How changes in a nanobody's binding loops alter its predicted fit to a bacterial 3D domain-containing protein

The target is a 3D domain-containing protein from the Bacillus cereus group, and its sequence is KEEVKVQEVAKPKEEVKVQEVAKPKEEVKVQEVVKPKEEVKVQEEKAQEIAKAKEEAKAQEIAKAKEEAKAKEEAKAQEIAKAKEEAKAREIAKAKEEEKAREIAKAKEEEKAREIAKAKEESKNNIQSAKRELTVVATAYTADPSENGTYGGRVLTAMGHDLTVNPNMRIIAVDPKVIPLGSKVWVEGYGEAIAGDTGSAIKGNRIDVLMGTKSKAMNWGRQTVKVKIL
The binder is a nanobody, a single antibody domain of 119 residues, and its starting sequence is QVKLQESGGGLVQPGGSLRLSCASSVPVFTIHLMGWYRQAPGKQRELVAGILMGGATIYADSVKGRFTISRDDAKNTVFLQMNSLTTEDTAVYYCNARTGGHGDGEDYWGQGTQVTVSS

The predicted pose of the binder on its target:
């Protein structure tokens, strides 16, 4: 995890060294009366006062610069804190949106499950009231063009269902003399279906169930099952 | 062993009509698809119209609204009513019977009947 280096820029710190040119010391050997001594004393007192004022001015300038630096650092800290709060708010909003999306997906799955359960119960009631039952040999087929004739590039059932676009339809091929085309049926191990197709080898008590893939068709194999005409 | 006998072709002017007939040696309601194909010179044979065992019909886009396929089970005959003909409809028309949709179904063909649309 690479940490972003905040470059503390700004060496605005200018150490202004006011180079006070040293007051030249003049070596004047003067044999003076009492008055020159008083003049030297007055100049020395002035020099001390100037030096004190200079120190006070320097101290004030340093104090002012320190206060400005502190204010700058506080402003920078406030800006960083604000950006941090905004980033945190963004992350919270993103997490909220993701949670909402998960709840919507969960609700959609629960609705789909309820619809499936309702259809299953209706199928159970229809099977119990079936008009006729027979036993057939059932094989499976797919909508693959290698298994079927095509018409304009489409695989069509005897009743006109387009299996090219609907390869997972619950359709069986039947002998129409045994199971009329259009019949609603229940096929053991396959479920409810429409007797919507035929095949040249599908005669008598024989059916072919439509499967979406060759793998599923091979797994179905060839088996003897009950068929109920609903 | 389905034998198909076509009739009704001929010469007609643009905008005119023809009715093709195809008599079958076996009951047409036992055949997965009965239909008409056509082949114009230099073109591949194409499906024109078909009627499935259950009664549903299919048509090529180029003939929808102008051609009507129908079946008379009592006469074992399939018809193609062709209206509003154009020169692009000129072709040999073949009746076809396909005995099964999947498995070992076979195609049977008539001899063809010429339809010529010309002024």
């Amino acid at each position: 995890k690479e940490e972003v280096k905040v470059q503390e820029v700004a060496k605005p710190k200018e150490e202004v060294k006011v180079q006070e040119v040293a007051k030249p010391k003049e070596e004047v050997k003067v044999q003076e009366v009492v008055k020159p001594k008083e003049e030297v004393k007055v100049q020395e007192e002035k020099a001390q006062e100037i030096a004190k004022a200079k120190e006070e001015a320097k101290a004030q300038e340093i104090a002012k610069a320190k206060e400005e630096a502190k204010a700058k650092e506080e402003a920078k800290a406030q800006e960083i804190a604000k950006a941090k709060e905004e980033a945190k708010a963004r992350e919270i909003a993103k997490a909220k949106e993701e949670e909402k999306a998960r709840e919507i997906a969960k609700a959609k799955e629960e609705e789909k499950a309820r619809e499936i359960a309702k259809a299953k119960e209706e199928s159970k009631n229809n099977i119990q009231s079936a008009k006729r039952e027979l036993t057939v040999v059932a094989t499976a087929y797919t909508a693959d063009p290698s298994e079927n004739g095509t018409y304009g590039g489409r695989v069509l059932t005897a009743m006109g269902h387009d299996l090219t676009v609907n390869p997972n339809m619950r359709i069986i091929a039947v002998d129409p003399k045994v199971i009329p085309l259009g019949s609603k049926v229940w096929v053991e191990g396959y479920g409810e279906a429409i007797a919507g197709d035929t095949g040249s080898a599908i005669k008598g008590n024989r059916i072919d169930v439509l499967m979406g893939t060759k793998s599923k068709a091979m797994n179905w194999g060839r088996q003897t099952v009950k068929v109920k005409i609903l | 062993q389905v034998k198909l006998q076509e009739s009704g072709g001929g010469l007609v002017q643009p905008g005119g009509s023809l009715r093709l007939s195809c008599a079958s040696s076996v009951p047409v309601f036992t055949i997965h698809l009965m239909g008409w194909y056509r082949q114009a010179p230099g073109k591949q044979r194409e499906l024109v119209a078909g009627i499935l065992m259950g009664g549903a019909t299919i048509y090529a886009d180029s003939v929808k609204g102008r051609f009507t396929i129908s079946r008379d089970d009592a006469k074992n005959t399939v018809f193609l009513q062709m209206n509003s003909l154009t020169t692009e409809d000129t072709a040999v028309y073949y009746c076809n019977a396909r005995t099964g949709g999947h498995g070992d179904g076979e195609d049977y063909w008539g001899q063809g009947t010429q339809v010529t649309v010309s002024s």

Everything said here about structure or binding comes from computation; nothing was measured at the bench. Whether any of these designs truly binds is unknown. Residues are counted sequentially along each chain as shown, not by an antibody numbering scheme.

The site on the target is built mostly from loops. One stretch runs from N148 to G160 and includes Y151, L156, T157 and A158; another runs from D197 to A201. Y141, A173 and D208 sit on strands nearby, and E147 lies at the end of the site in a helix. The site therefore offers an exposed aromatic ring at Y151, greasy patches at L156 and L181, a negative charge at D208, and a good deal of exposed backbone.

The starting nanobody met this surface with all three of its binding loops, the CDRs. In CDR1, H32 and L33 lay against the target's Y151. In CDR2, L52 and I58 covered L156, M53 reached L181 and T198, and G54 paired backbone to backbone with A158. L47, from the framework, also touched Y151. In CDR3, R98 lay on G149 and Y151, G101 and G103 made backbone pairs with G149 and E147, H102 sat among Y141, N148 and D208, and D104 used its backbone to hydrogen-bond S200. Each round below tried one or two swaps on the best design so far, called the reference.

The first round tested H32I in CDR1. H32 packed against the target's Y151, T157 and A158, and its side chain hydrogen-bonded to T198 and to the backbone of L156. The variant ranked far lower in predicted binding, so the starting design remained the reference. The model could not place I32 with confidence, which leaves no new contacts to read. A likely reason is that isoleucine has neither the flat aromatic ring nor the hydrogen-bonding groups of histidine.

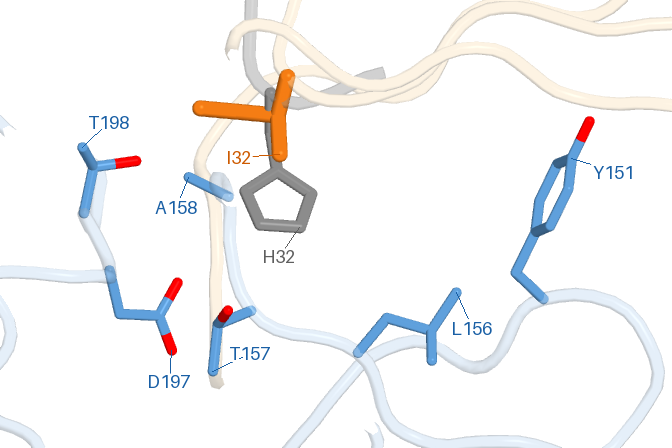
H32I in close-up, with the old side chain in gray, the new one in orange and the target's residues, including Y151, L156 and T198, in blue. Dashes in these pictures mark polar contacts in a single prediction; the discussion ignores those that don't recur across predictions.

Next came I58P, at the far end of CDR2, where I58 lay against the target's L156. This swap was predicted to destabilize the complex, by a clear margin though not a drastic one, and the reference was kept. The position of P58 was uncertain in the model. Proline is rigid and has a smaller greasy surface than isoleucine, which may have weakened the cover over L156.

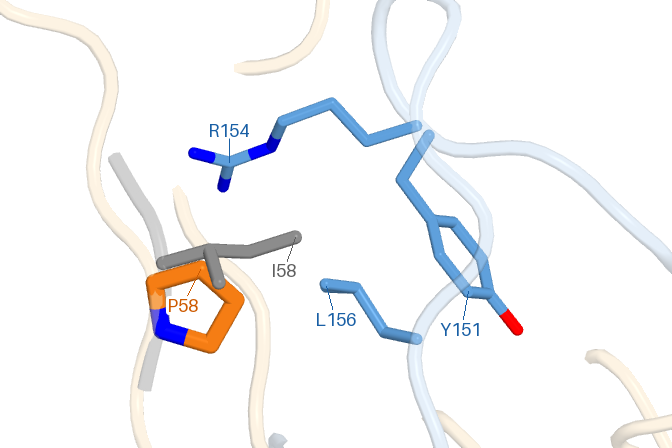
I58P in close-up, with the target's Y151, R154 and L156.

The third round returned to position 32 with H32F, again replacing a histidine that packed on Y151, T157 and A158 and hydrogen-bonded to T198 and the backbone of L156. Predicted affinity increased, and F32 was carried forward into a new reference. The phenylalanine kept the packing on all three target residues but gave up both hydrogen bonds. Elsewhere, the binder's H102 exchanged its hydrogen bond to D208 for one to N148, and D104 gained a hydrogen bond to S200. The plainest inference is that an aromatic ring suits this spot, and that the hydrogen bonds of H32 were not essential.

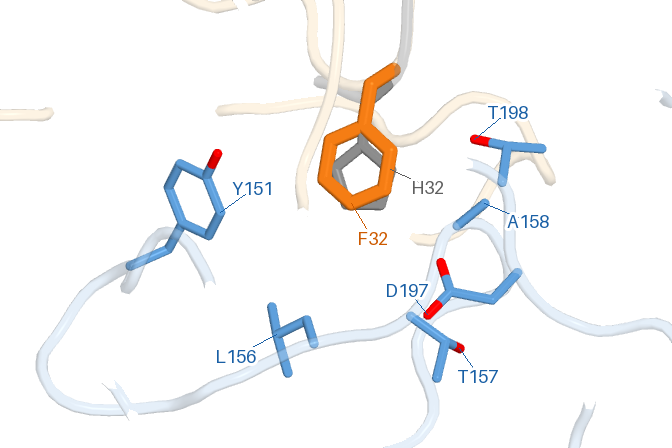
H32F in close-up, with the target's Y151, L156, T157, A158 and T198.

G101L followed, in the middle of CDR3. Glycine has no side chain, and G101 contributed through a backbone-to-backbone hydrogen bond with the target's G149. The result was a large predicted loss, and the reference did not change. L101 had no reliable placement. The added bulk probably interfered where the loop had come close enough for its backbone to pair with the target.

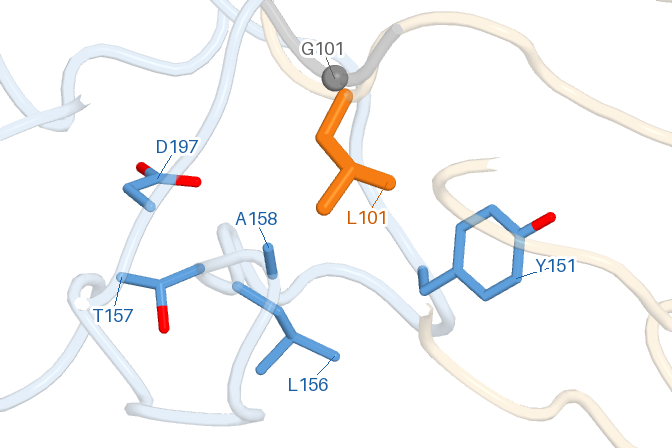
G101L in close-up, with the target's Y151, L156, T157 and A158.

The following round made a small change in the same loop, T99S. T99 had no lasting contact with the target. The variant ranked level with the reference, which stayed in place. S99 made only a glancing contact with the target's S200. Trimming one methyl group from a residue that did little at the interface would be expected to matter little.

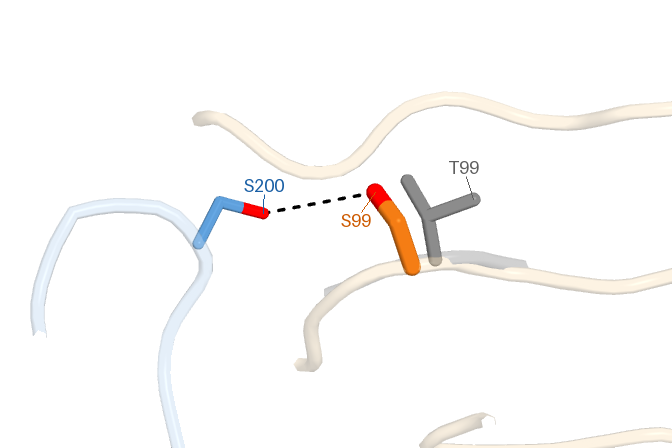
T99S in close-up, with the target's S200.

Then two swaps were made together, L33M + G54W. L33, in CDR1, packed on the target's Y151; G54, in CDR2, shared a backbone-to-backbone hydrogen bond with A158. Together they were predicted to destabilize the complex severely, and neither was kept. Both new residues were left without a trustworthy position. Tryptophan is very large for a place held by glycine, so crowding is a reasonable suspicion, but the pair was never separated here and the blame cannot be assigned.

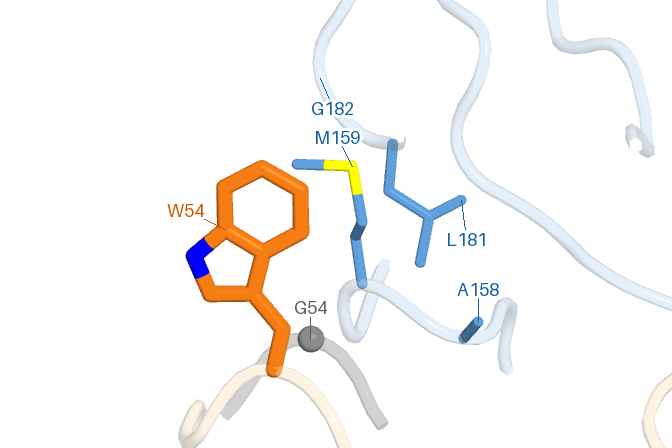
G54W, one of the two swaps in this round, in close-up with the target's A158, M159, L181 and G182.

G100S came next, beside G101 in CDR3. G100 had only slight contact with the target's Y151 and S200. This time there was a predicted gain, and S100 joined F32 in a new reference. The serine side chain hydrogen-bonded to the backbone of S200 and packed against that residue. A small polar side chain seems to have given the loop a hold that glycine, with no side chain, could not provide.

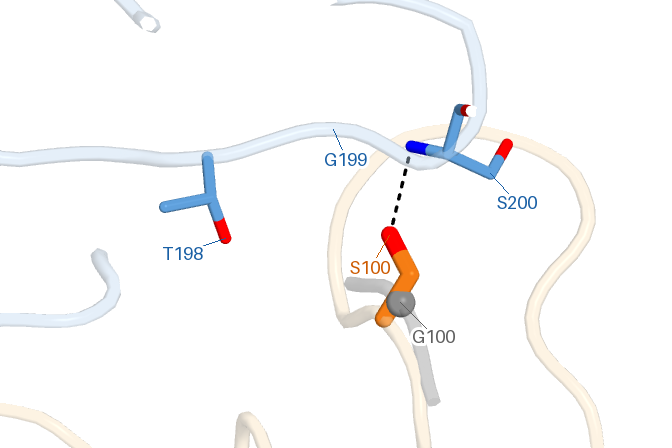
G100S in close-up, with the target's T198, G199 and S200.

In CDR2, L52S replaced a leucine that lay on the target's L156. Predicted affinity decreased sharply, and L52 was retained. S52 did form a side-chain hydrogen bond to the backbone of A158, but the packing on L156 was gone. Serine is small and polar, so the new bond probably could not make up for the lost greasy contact.

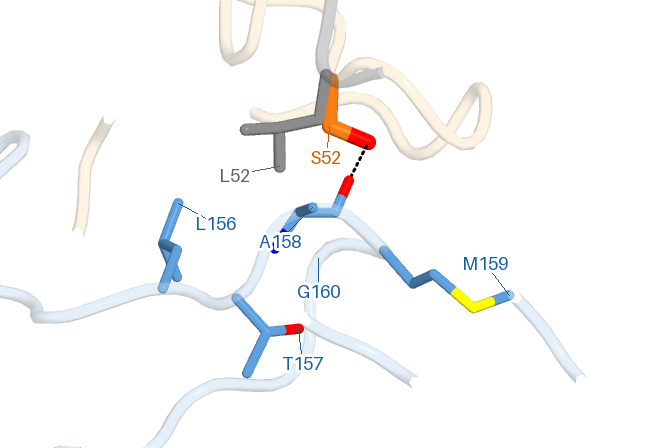
L52S in close-up, with the target's L156, T157, A158, M159 and G160.

D104S was tested near the end of CDR3. D104 held the target's S200 through a hydrogen bond from its own backbone. The two designs came out about equal in predicted binding, and the reference went forward unchanged. S104 made the same backbone hydrogen bond. Because that bond does not depend on the side chain, it makes sense that exchanging the side chain had little effect.

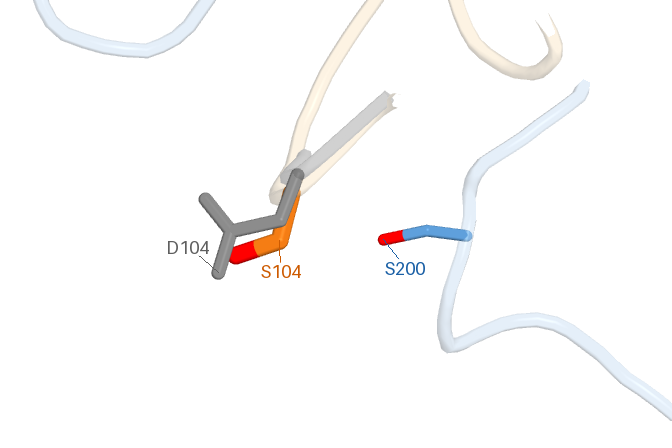
D104S in close-up, with the target's S200.

Another pair followed in CDR2, M53A + G54E. M53 packed on the target's L181 and T198, while G54 kept its backbone pair with A158. The double variant ranked far below the reference and was dropped. Neither A53 nor E54 could be located confidently. Alanine removes most of methionine's greasy reach, and glutamate puts a charged side chain where there had been none; either could have hurt, and this round cannot say which did.

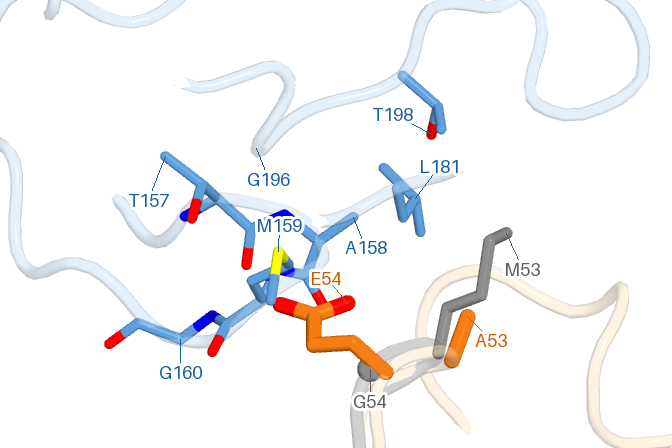
M53A and G54E in close-up, laid onto the earlier design's pose, with the target's T157, A158, L181 and T198.

The next round paired two swaps in CDR3, R98S + H102K. In the reference, R98 hydrogen-bonded to the target's Y151, and H102 packed on Y141 and G199 with a hydrogen bond to N148. The combination was predicted to stabilize the complex, and both swaps entered the reference. S98 kept a hydrogen bond to Y151 and also packed against it. K102 stayed on Y141 and G199 and formed a salt bridge with D208, as suits a positive charge near a negative one. S100 changed its grip, losing its side-chain bond to the backbone of S200 and gaining a hydrogen bond from its own backbone to Y151. From this round alone, the gain belongs to the pair.

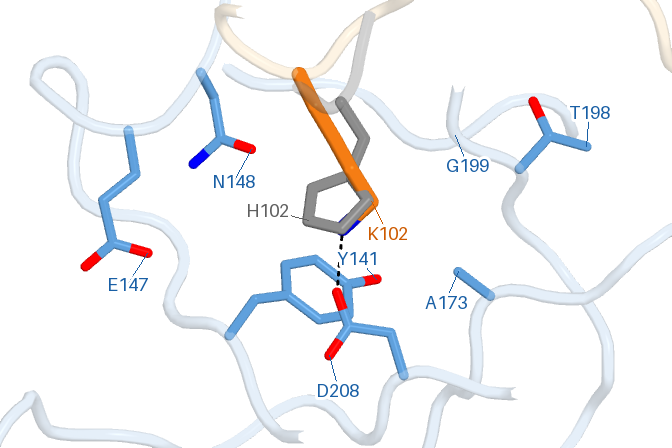
H102K, one of the two swaps in this round, in close-up with the target's Y141, N148, G199 and D208.

K102H then put histidine back at position 102 while leaving S98 in place. K102 had been packing on the target's Y141 and G199 and bridging to D208. The computed ranking barely moved, and K102 stayed in the reference. H102 packed on Y141 and N148 and hydrogen-bonded to D208, while S100 went back to holding the backbone of S200 with its side chain. This round helps untangle the last one: with H102 restored, R98S is the only difference from the earlier reference, yet the predicted gain was largely kept. That points to R98S as its main source, with lysine and histidine nearly interchangeable at 102.

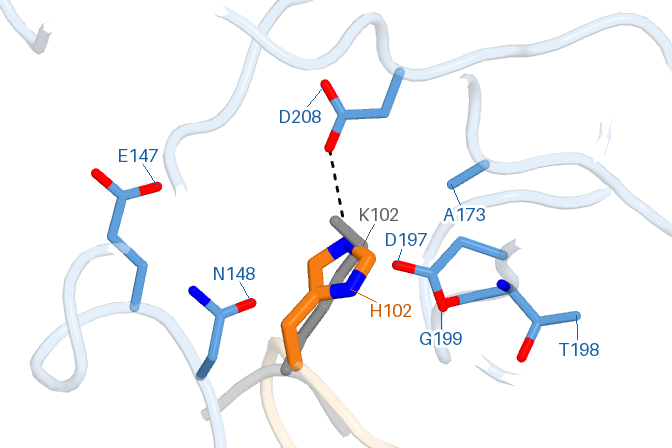
K102H in close-up, with the target's N148, G199 and D208.

Position 32 was revisited with F32L. F32 was packed on the target's Y151, T157 and A158. The outcome was a steep predicted loss, and phenylalanine stayed. L32 had no dependable pose. Leucine is greasy but not aromatic, so greasiness alone does not appear to satisfy this spot; the ring seems to matter.

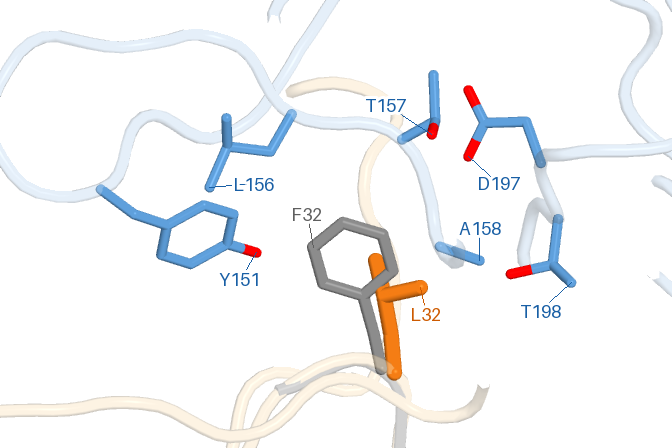
F32L in close-up, with the target's Y151, L156, T157 and A158.

L52Q again changed the CDR2 leucine that covered the target's L156. The complex was predicted to be much less stable, and the reference stood. On paper the contacts looked generous: Q52 still packed on L156, and its side chain hydrogen-bonded to the backbones of T157 and G160. M53 also gained contact with A158, but G54 lost its backbone pair with A158. Placing a polar side chain against a greasy residue may have cost more than the new bonds returned.

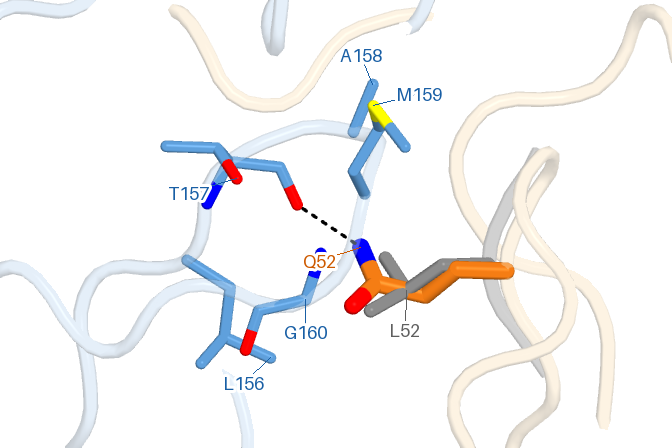
L52Q in close-up, with the target's L156, T157, A158, M159 and G160.

A56P lay a little further along CDR2, where A56 only grazed the target's M159 and G160. Predicted binding was essentially unchanged, so A56 was kept. P56 packed more firmly on both residues, while L52 lost its packing on L156. The gain and the loss may have offset each other, though the contacts alone cannot settle that.

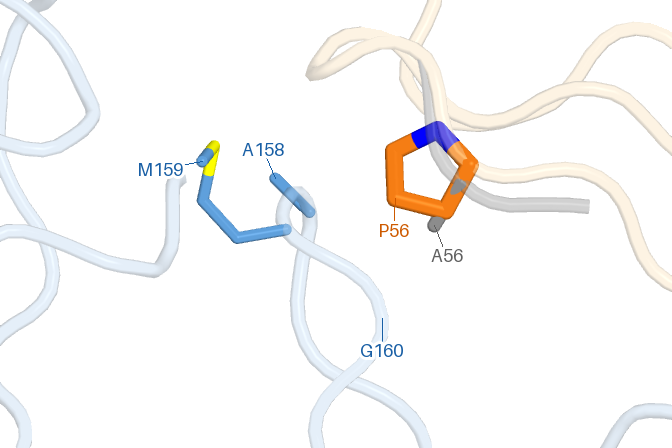
A56P in close-up, with the target's A158, M159 and G160.

L33P changed the CDR1 leucine that packed on the target's Y151. The variant fell far down the predicted ranking, and L33 remained. P33 could not be placed with confidence. Proline is both smaller than leucine and more rigid, so it may have lost the packing, disturbed the loop, or both.

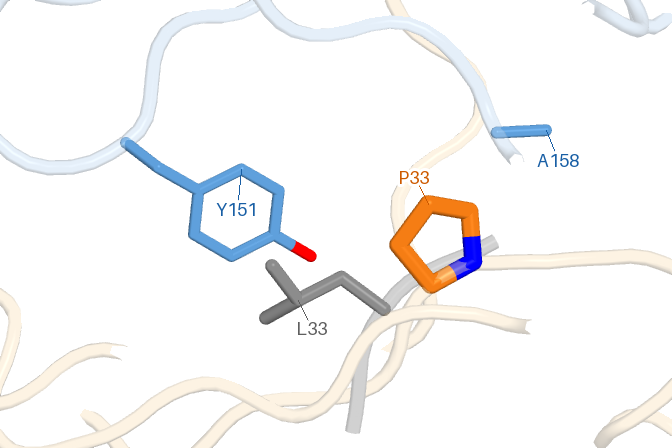
L33P in close-up, with the target's Y151 and A158.

L52I replaced leucine with a side chain of the same size and greasiness but a different shape, at the position resting on the target's L156. Even so, predicted affinity decreased greatly, and L52 was retained. I52 packed on L156 and on A158 as well, while M53 lost its contact with T198. These contacts do not explain so large a drop. The difference in branching is one possible cause, but only a tentative one.

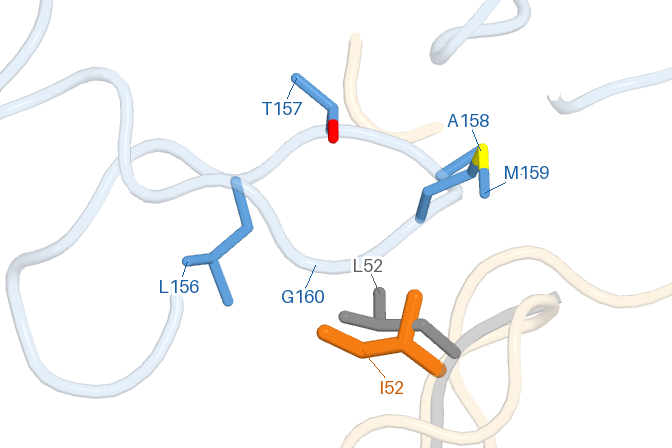
L52I in close-up, with the target's L156, T157, A158, M159 and G160.

The overall best was therefore the design carrying H32F, G100S, R98S and H102K, which ranked far higher than the starting nanobody in predicted binding, with a confidently modelled interface. Its sequence is QVKLQESGGGLVQPGGSLRLSCASSVPVFTIFLMGWYRQAPGKQRELVAGILMGGATIYADSVKGRFTISRDDAKNTVFLQMNSLTTEDTAVYYCNASTSGKGDGEDYWGQGTQVTVSS

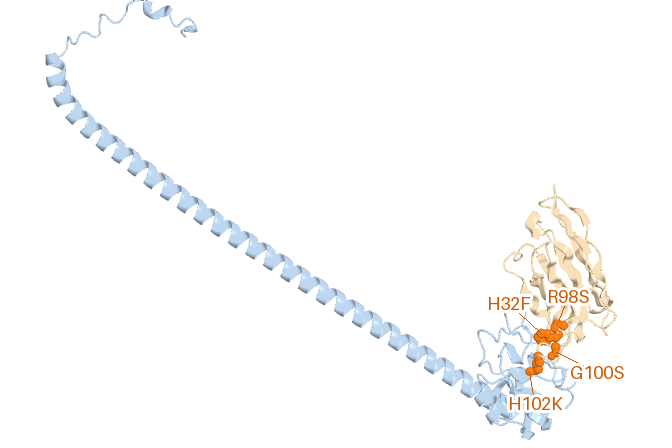
The whole final complex, with the target in pale blue, the binder in pale orange and the side chains that differ from the start shown as orange spheres.

Taken together, the predictions favor a binder that sets an aromatic ring at position 32 against the target's Y151, T157 and A158. Phenylalanine ranked above histidine there, and both ranked well above the aliphatic residues tried. They also favor leucine at 52, over L156: serine, glutamine and isoleucine all fell far behind, so neither added hydrogen bonds nor greasiness alone was enough. Leucine at 33, facing Y151, and isoleucine at 58, facing L156, both looked better than proline.

In CDR3, the predictions favor glycine at 101, where the backbone pairs with G149, and small serines at 98 and 100, near Y151 and S200. Position 102 suits a side chain that can engage D208, and lysine and histidine served about equally. Positions 56, 99 and 104 tolerated the single swaps tried, so they are less likely places to find large gains.

What to avoid follows from the same evidence: bulk at G101, proline at 33 or 58, and any of the tested replacements for L52. Keeping M53 and G54 is also the cautious choice, but that advice is weaker, because both were changed only in pairs. The same doubt covers methionine at 33. The broader lesson is that counting contacts is not enough on this target: some variants gained hydrogen bonds and still fell far in the predictions, while F32 gave up two and rose.